The starting design was a nanobody modelled against a DNA-directed RNA polymerase sequence, possibly a single domain, from a Thermoprotei archaeon.

Target: MIHIAERLTPDRVRPGDRYYKDTVTFEVVEVNKTADIRGMSIYIIAYRIIDHRGNRTFTSPVAHLFVTSGEDVKKHIMKVIDDYIKLRDQLLSAIR

Starting design: QVQLVETGGGLVQTGGSLRLSCKASGRTSSIYYMGWFRQAPGKERDFVAKIDWTGRSTTYADSVKGRFTISRDNASNMVYLLMNNLKPEDTAVYYCAATRAFSFYPGEEERFGYWGQGTQVTVSS

Modelled complex:
Amino acid sequence: MIHIAERLTPDRVRPGDRYYKDTVTFEVVEVNKTADIRGMSIYIIAYRIIDHRGNRTFTSPVAHLFVTSGEDVKKHIMKVIDDYIKLRDQLLSAIR
Amino acid sequence: QVQLVETGGGLVQTGGSLRLSCKASGRTSSIYYMGWFRQAPGKERDFVAKIDWTGRSTTYADSVKGRFTISRDNASNMVYLLMNNLKPEDTAVYYCAATRAFSFYPGEEERFGYWGQGTQVTVSS
Repeated sequence: MIHIAERLTPDRVRPGDRYYKDTVTFEVVEVNKTADIRGMSIYIIAYRIIDHRGNRTFTSPVAHLFVTSGEDVKKHIMKVIDDYIKLRDQLLSAIR
Repeated sequence: QVQLVETGGGLVQTGGSLRLSCKASGRTSSIYYMGWFRQAPGKERDFVAKIDWTGRSTTYADSVKGRFTISRDNASNMVYLLMNNLKPEDTAVYYCAATRAFSFYPGEEERFGYWGQGTQVTVSS
């Protein structure tokens, strides 16, 4: 279980976990751990973005985050969400 | 993949007390919040109380503050609602609810995606 004030280390991330902002959800699909590199493991977090806006839903292809075992994943997840929202909003603004 | 079952409802007189229980089962490891909602006849479902996974962060609707206490036992996956000084306006079907989604962003509301079947609480005058 994630406590809002604590670091989110990659070993606590599980398939099916969902992190959201507004209409946008970062959904964890799969988490794989590599062998150690000098005592640190690399985690590969497979995810998709789901954006429910009104009666429309966008679902991205599966993408991947690469993080090390001691890293706080929170900022990585937020950057993915924020970057998607920024691109979406730029594209919507350009269409108008 | 999360099942919630409420127990403890019933008929009680004004001023009385009742304790509701909710058992969570299934894939409970990703539950961040659990809570209680209620729905009176002809009304929309209203928030009552919520508690985070640690049991330390609780929030109550203004109408129940000081009378109701939410608590949680993570070892048994139980959430409780102790209802004291009950009033006729507390009459409703009470629903246990849970989230499996979380937001790192200030101002985002909790999203309760799992619900129990409800338990009737009736407060007689």

With each chain numbered sequentially, not by an antibody scheme, the binder's CDR3 loop lay along the target strand from Arg18 to Lys21 and reached the helix from Lys74 to Asp82. CDR1 and CDR2 sat by the target's N-terminus. Nothing was measured in a lab: all structures and outcomes were computed predictions.

The first round combined Ile31Leu, Phe102Met and Glu108Met. In the binder, Ile31 had grazed target Met1, while Phe102 had touched target Ile4 and Tyr19 and paired backbones with Arg18 and Tyr20. Glu108 had met target Tyr20, Lys21 and Asp22. If tested, the variant was expected to fall far behind the start. It could not be placed reliably, and no single mutation could be blamed.

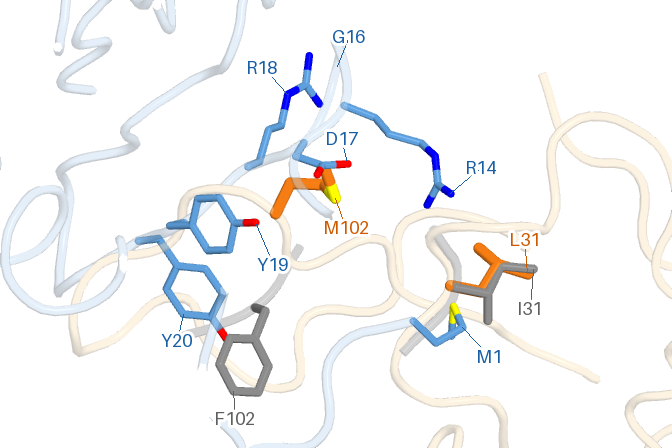
Phe102Met and Ile31Leu overlaid on the earlier pose near target Met1 and Tyr19, with old side chains gray, new ones orange and target residues blue. The close-ups each come from a single predicted structure, whose polar contacts are dashed; only those that persist from model to model count as bonds in the text.

Round two made Ser103Ile, replacing a serine that lay against target Tyr20 and hydrogen-bonded to its backbone. Through this mutation, predicted affinity fell sharply. Isoleucine has no hydroxyl, so the site probably depended on a small polar group reaching the strand.

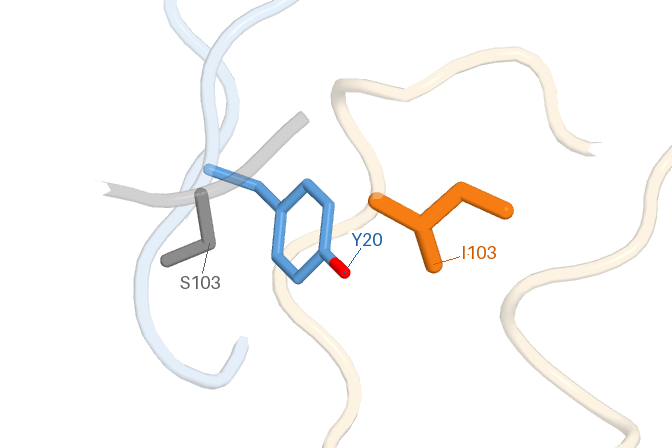
Ser103Ile overlaid on the earlier pose beside target Tyr20.

Round three applied Phe102Arg, Ser103Glu and Phe104Val. The first two positions had followed the target strand, and Phe104 had nestled among target Tyr19, Lys74, Ile77 and Met78. Carrying these, the modelled complex appeared much less stable than the start. Lost aromatic surface or poorly accommodated charges could have been responsible.

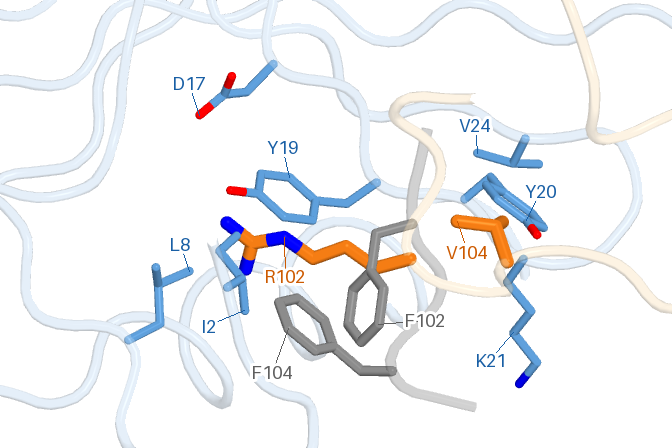
Phe102Arg and Phe104Val on the earlier pose near target Tyr19 and Tyr20.

Round four brought Thr54Arg, Ala101Leu and Tyr105Ile. Thr54 had touched target His3, Ala101 target Tyr20, and Tyr105 target Lys21, Met78, Ile81 and Asp82. The computed verdict was greatly reduced binding. Losing the tyrosine's reach to the helix was plausible as a cause, as was crowding at the other positions.

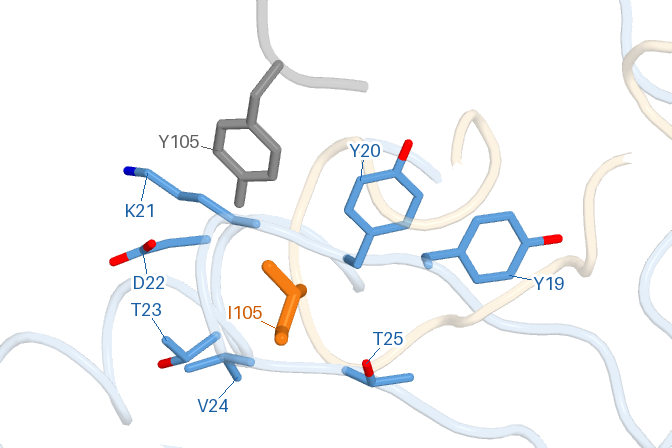
Tyr105Ile on the earlier pose near target Lys21 and Asp22.

In round five, Ala101Asp, Ser103Tyr and Glu110Gly changed residues around target Tyr20, which Glu110 had only brushed. Put to a test, this design was expected to trail the start badly. A charge and a bulky ring may have fitted poorly where small side chains had let the loop approach the strand.

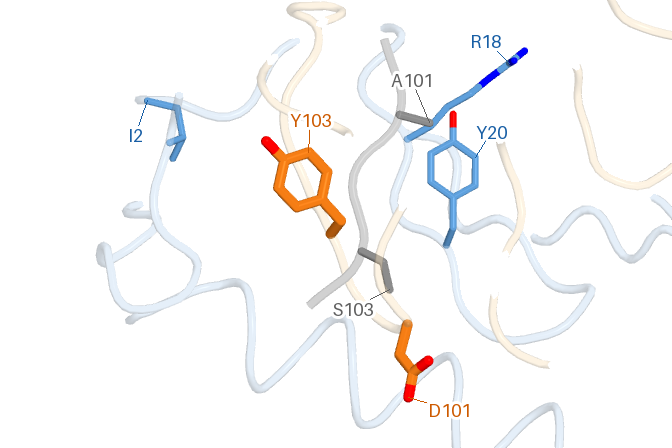
Ser103Tyr and Ala101Asp with target Arg18 and Tyr20.

Round six tried Arg111His. The arginine had rested on target Tyr20 and hydrogen-bonded to the Asp22 backbone. With this mutation, modelled affinity dropped steeply. Histidine probably could not reproduce the combination of arginine's length and flat, hydrogen-donating guanidinium group.

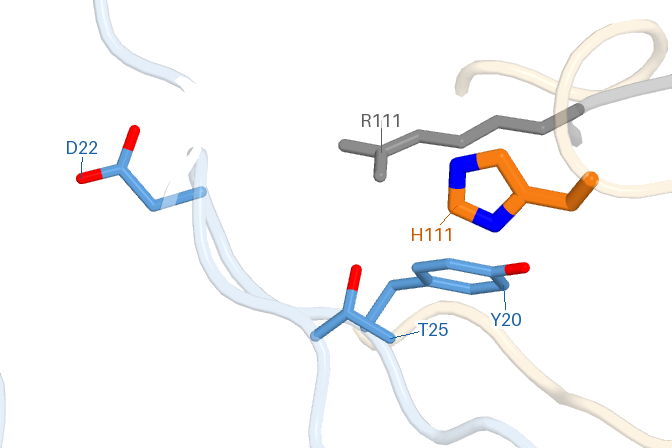
Arg111His with target Tyr20, Asp22 and Thr25.

Round seven made Tyr105Gly. Besides lying between target Lys21 and the helix, the tyrosine had hydrogen-bonded to target Asp82 and the Met78 backbone. With glycine there, the predicted complex looked far less stable than the start. This isolated the position, suggesting that the ring, its hydroxyl or both helped anchor the loop.

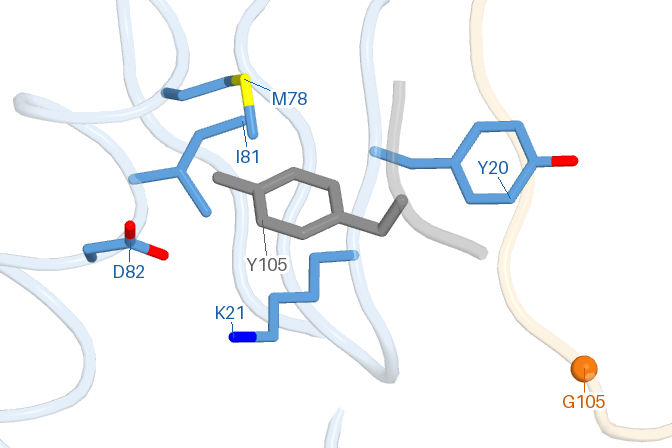
Tyr105Gly on the earlier pose near target Met78, Ile81 and Asp82.

Round eight combined Phe102Thr, Ser103Asn and Tyr105Thr, at positions that had touched target Tyr19, Tyr20 and the helix, respectively. The prediction was much weaker binding. No dependable pose emerged, but threonines were unlikely to cover the surface that the rings had.

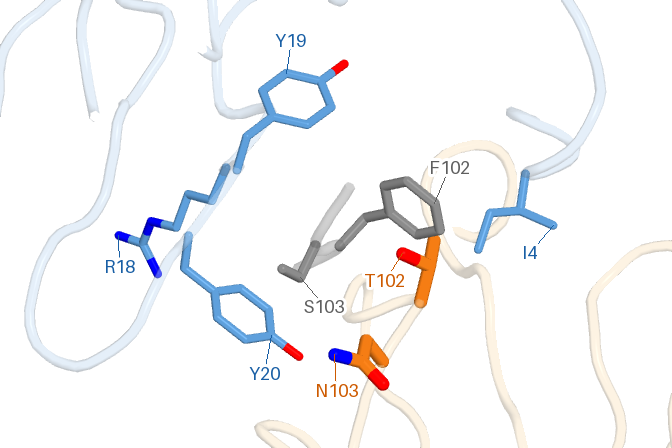
Phe102Thr and Ser103Asn on the earlier pose along target Arg18 to Tyr20.

Round nine introduced Tyr32Leu, Ser103Met and Arg111Gly. Tyr32 had leaned on target Ile2, and the other two on target Tyr20. If made, this binder was expected to finish well behind the start. The serine and arginine had each been sensitive alone, so the result said little about Tyr32Leu.

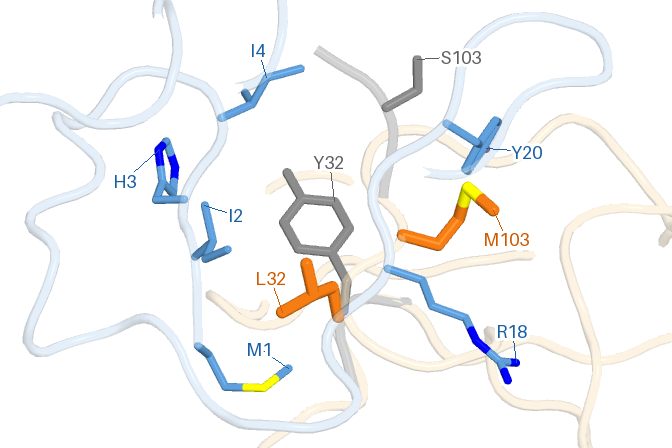
Tyr32Leu and Ser103Met on the earlier pose near target Ile2 and Tyr20.

Round ten made Glu108Asn, where the glutamate had lain against target Tyr20 and Lys21 and hydrogen-bonded to the Asp22 backbone. Through this change, computed affinity fell a long way. The shorter, neutral amide may have been unable to replace the carboxylate as a partner for that backbone.

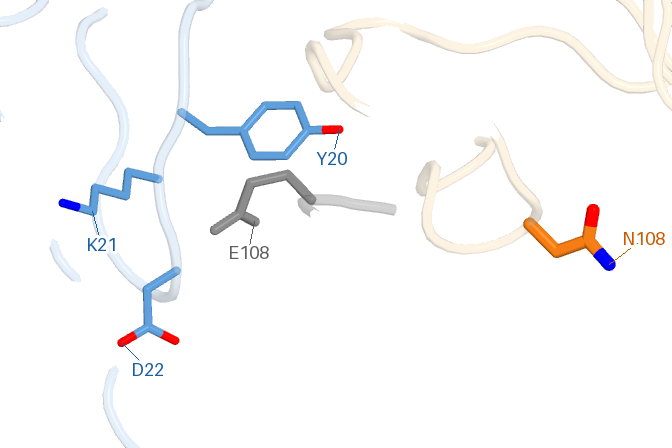
Glu108Asn on the earlier pose beside target Tyr20, Lys21 and Asp22.

Round eleven joined Ser29Lys, Trp53Leu and Tyr105Gln. Ser29 had skimmed target Met1 and Arg14, Trp53 had covered target Met1 to His3, and Tyr105 had met the helix. Carrying them, the modelled complex appeared far less stable than the start. Losing the aromatics seemed a likely cause, though a lysine near target Arg14 could also have been repelled.

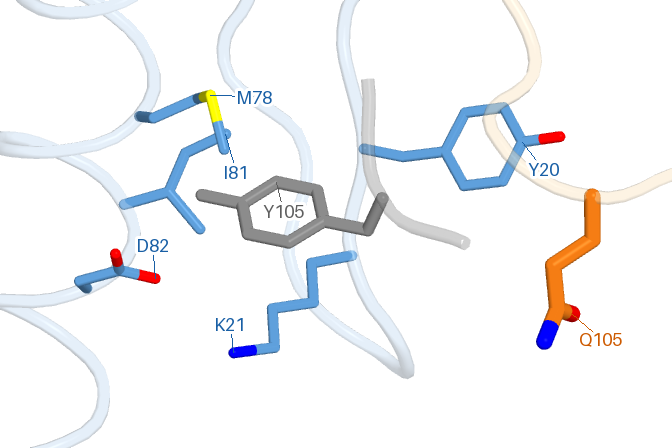
Tyr105Gln on the earlier pose near target Met78 and Asp82.

Round twelve used Ser30Arg, Ser103Asn and Tyr105Gly. The old side chains had hydrogen-bonded to target Asp17, Tyr20 and the helix, respectively. The predicted verdict was a large loss of binding. Tyr105Gly had done that alone, so any attraction between the new arginine and target Asp17 could not be judged.

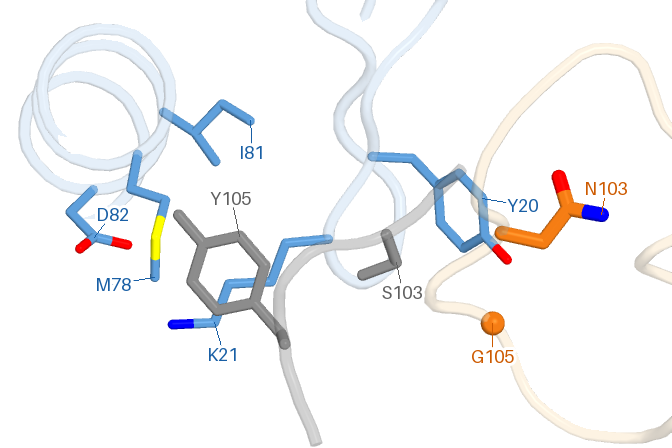
Tyr105Gly and Ser103Asn on the earlier pose near target Tyr20 and Asp82.

Round thirteen made Ser103Phe, Tyr105Phe and Glu110Gln. Ser103 and, marginally, Glu110 had touched target Tyr20, while Tyr105 had bonded to target Met78 and Asp82. If tested, the variant was predicted to lag far behind the start. Keeping a ring at binder position 105 was not enough here, perhaps because the serine and tyrosine hydroxyls were gone.

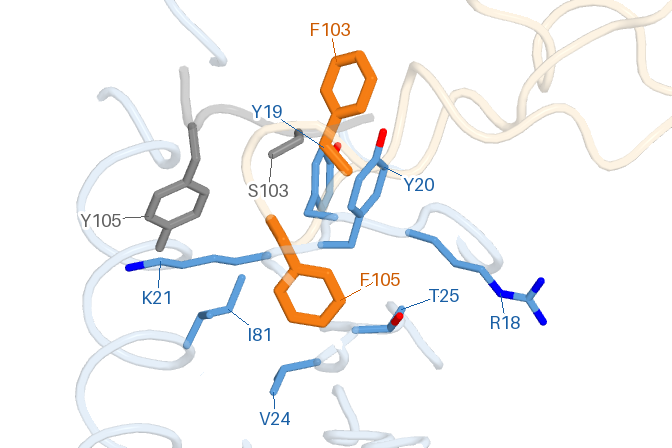
Tyr105Phe and Ser103Phe on the earlier pose near target Tyr20 and Ile81.

Round fourteen tried Tyr32Lys, Phe102Gln and Arg111Lys, replacing residues that had rested on target Ile2, Tyr19 and Tyr20, respectively. With these mutations, predicted affinity declined sharply. Lysine kept the arginine's charge, but the lost guanidinium could not be weighed separately from the lost rings.

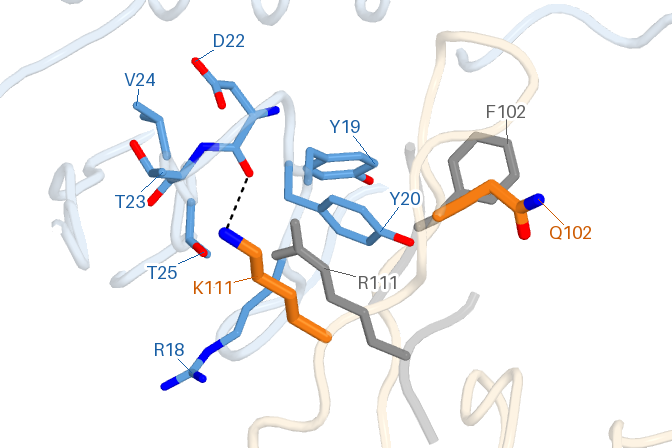
Phe102Gln and Arg111Lys with target Tyr19, Tyr20 and Asp22.

Round fifteen combined Ser30Ala, Tyr32Asn and Ser103Gly. The serines had hydrogen-bonded to target Asp17 and Tyr20, and the tyrosine had touched target Ile2. So modified, the computed complex looked much less stable than the start, which remained the best design so far. Like the preceding variants, it had no trustworthy pose. Smallness alone may not have sufficed at binder position 103, though the other mutations clouded that reading.

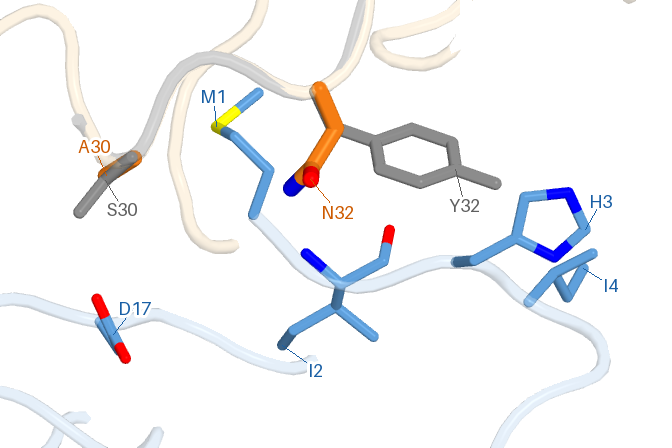
Tyr32Asn and Ser30Ala on the earlier pose near target Ile2 and Asp17.

Round sixteen made Glu109Asp, at a residue whose backbone had hydrogen-bonded to target Tyr20. The computed verdict was improved binding, and the mutation was carried forward. Asp109 kept the same bond and charge on a shorter side chain, so its contacts did not explain the gain.

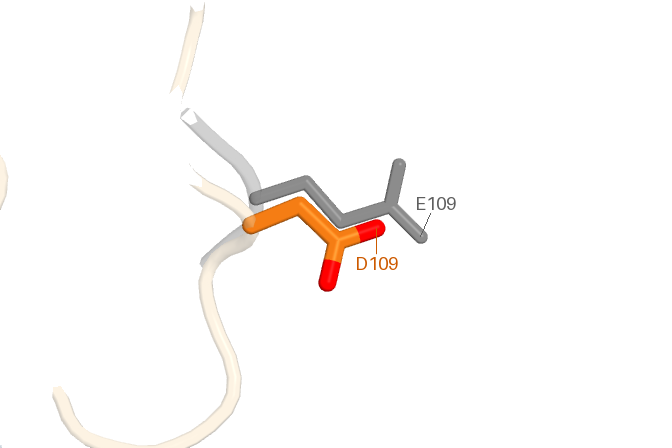
Glu109Asp, with no target residue close enough to be drawn.

Round seventeen added Ser29Asp, Ile31Trp and Phe102Tyr. In the best design so far, Ser29 and Ile31 had no consistent target contact, while Phe102 touched target Ile2 and Tyr19 and paired backbones with Arg18 and Tyr20. If tested, the variant was expected to come out ahead of that design, and all three mutations were kept.

The new Asp29 formed a salt bridge with target Arg14, Tyr102 retained the backbone pairing and the contact with target Tyr19, and Trp31 found no lasting partner. Binder Tyr32 gained contact with target Leu8 and a hydrogen bond to Asp17. Binder Arg100 was no longer close to the like charge of target Arg18, although binder Ala101 lost its contact with that residue and binder Arg27 its bond to the target Pro15 backbone. Better charge matching may have helped, but no mutation was isolated.

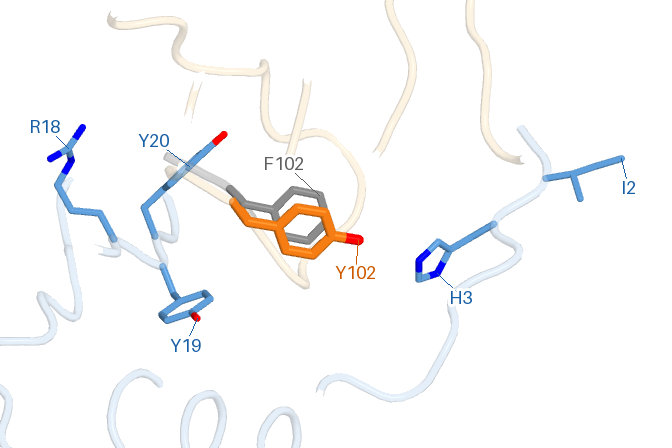
Phe102Tyr with target Arg18, Tyr19 and Tyr20.

Round eighteen applied Asp29Thr, Asp52Gly and Tyr102Phe. Asp29 had paired with target Arg14, Asp52 had no regular target partner, and Tyr102 had lain along the strand. Carrying these, the modelled complex appeared far less stable than the best design so far, and they were dropped. No reliable pose remained. Losing the salt bridge may have mattered, but so might a looser CDR2 or the missing hydroxyl.

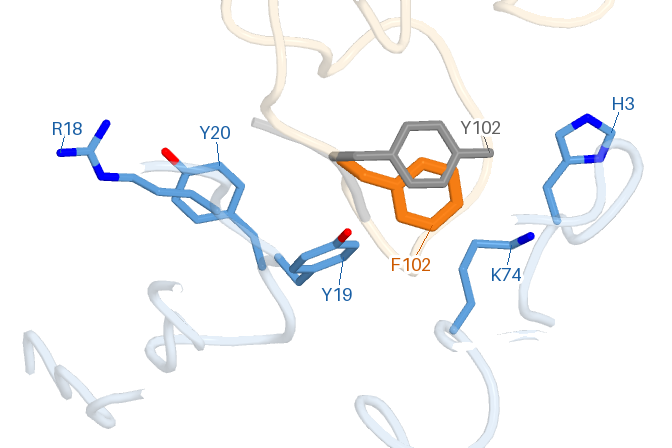
Tyr102Phe with target Arg18, Tyr19 and Lys74.

Round nineteen made Arg100Leu. The arginine had formed a salt bridge with target Asp17, hydrogen-bonded to the Arg12 backbone and paired backbones with Arg18, while lying against the like-charged Arg14. Through this mutation, predicted affinity fell far below that of the best design so far. The variant could not be placed with confidence, suggesting that arginine's polar contacts had outweighed any repulsion.

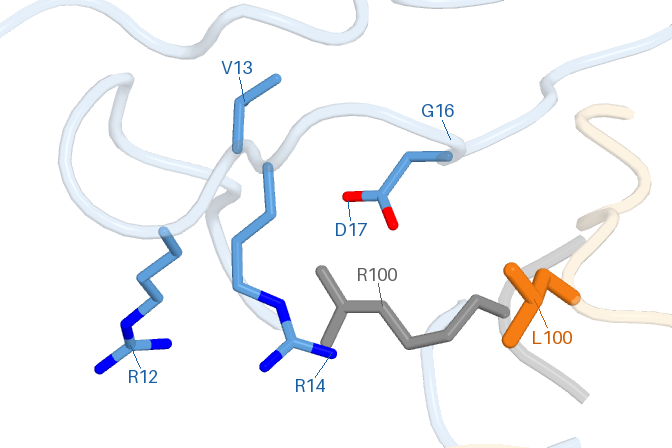
Arg100Leu with target Arg12, Arg14 and Asp17.

The best design overall came from round seventeen and carried Ser29Asp, Ile31Trp, Phe102Tyr and Glu109Asp.

Final design: QVQLVETGGGLVQTGGSLRLSCKASGRTDSWYYMGWFRQAPGKERDFVAKIDWTGRSTTYADSVKGRFTISRDNASNMVYLLMNNLKPEDTAVYYCAATRAYSFYPGEDERFGYWGQGTQVTVSS

It was predicted to bind far better than the start, with moderate confidence in the modelled interface. CDR3 kept its place, while CDR2 had new partners: binder Trp53 lay on target Arg12, and binder Thr54 and Arg56 met target Glu6, the arginine through a salt bridge.

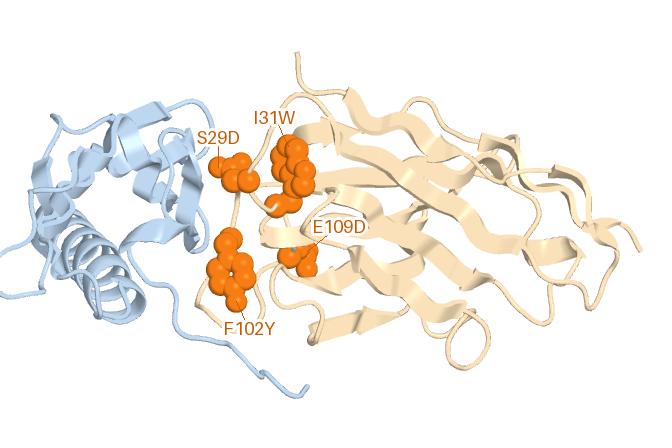
The whole final complex, with the target pale blue, the binder pale orange and side chains that differ from the start as orange spheres.

The predictions favored a CDR3 that paired with the target's Arg18 to Tyr20 backbone and set aromatic rings at binder positions 102, 104 and 105 against target Tyr19 and the helix. Single mutations gave the clearest support, in the binder, for arginine at 100 and 111, a small hydroxyl-bearing serine at 103, tyrosine at 105, glutamate at 108 and aspartate at 109. An acid at binder position 29 facing target Arg14, and the rings at 31, 102 and 104, were supported only in combinations. The changes to avoid, by these predictions, were stripping the CDR3 rings, enlarging binder Ser103, and replacing the side chains that hydrogen-bonded to the target's backbone in that loop's footprint.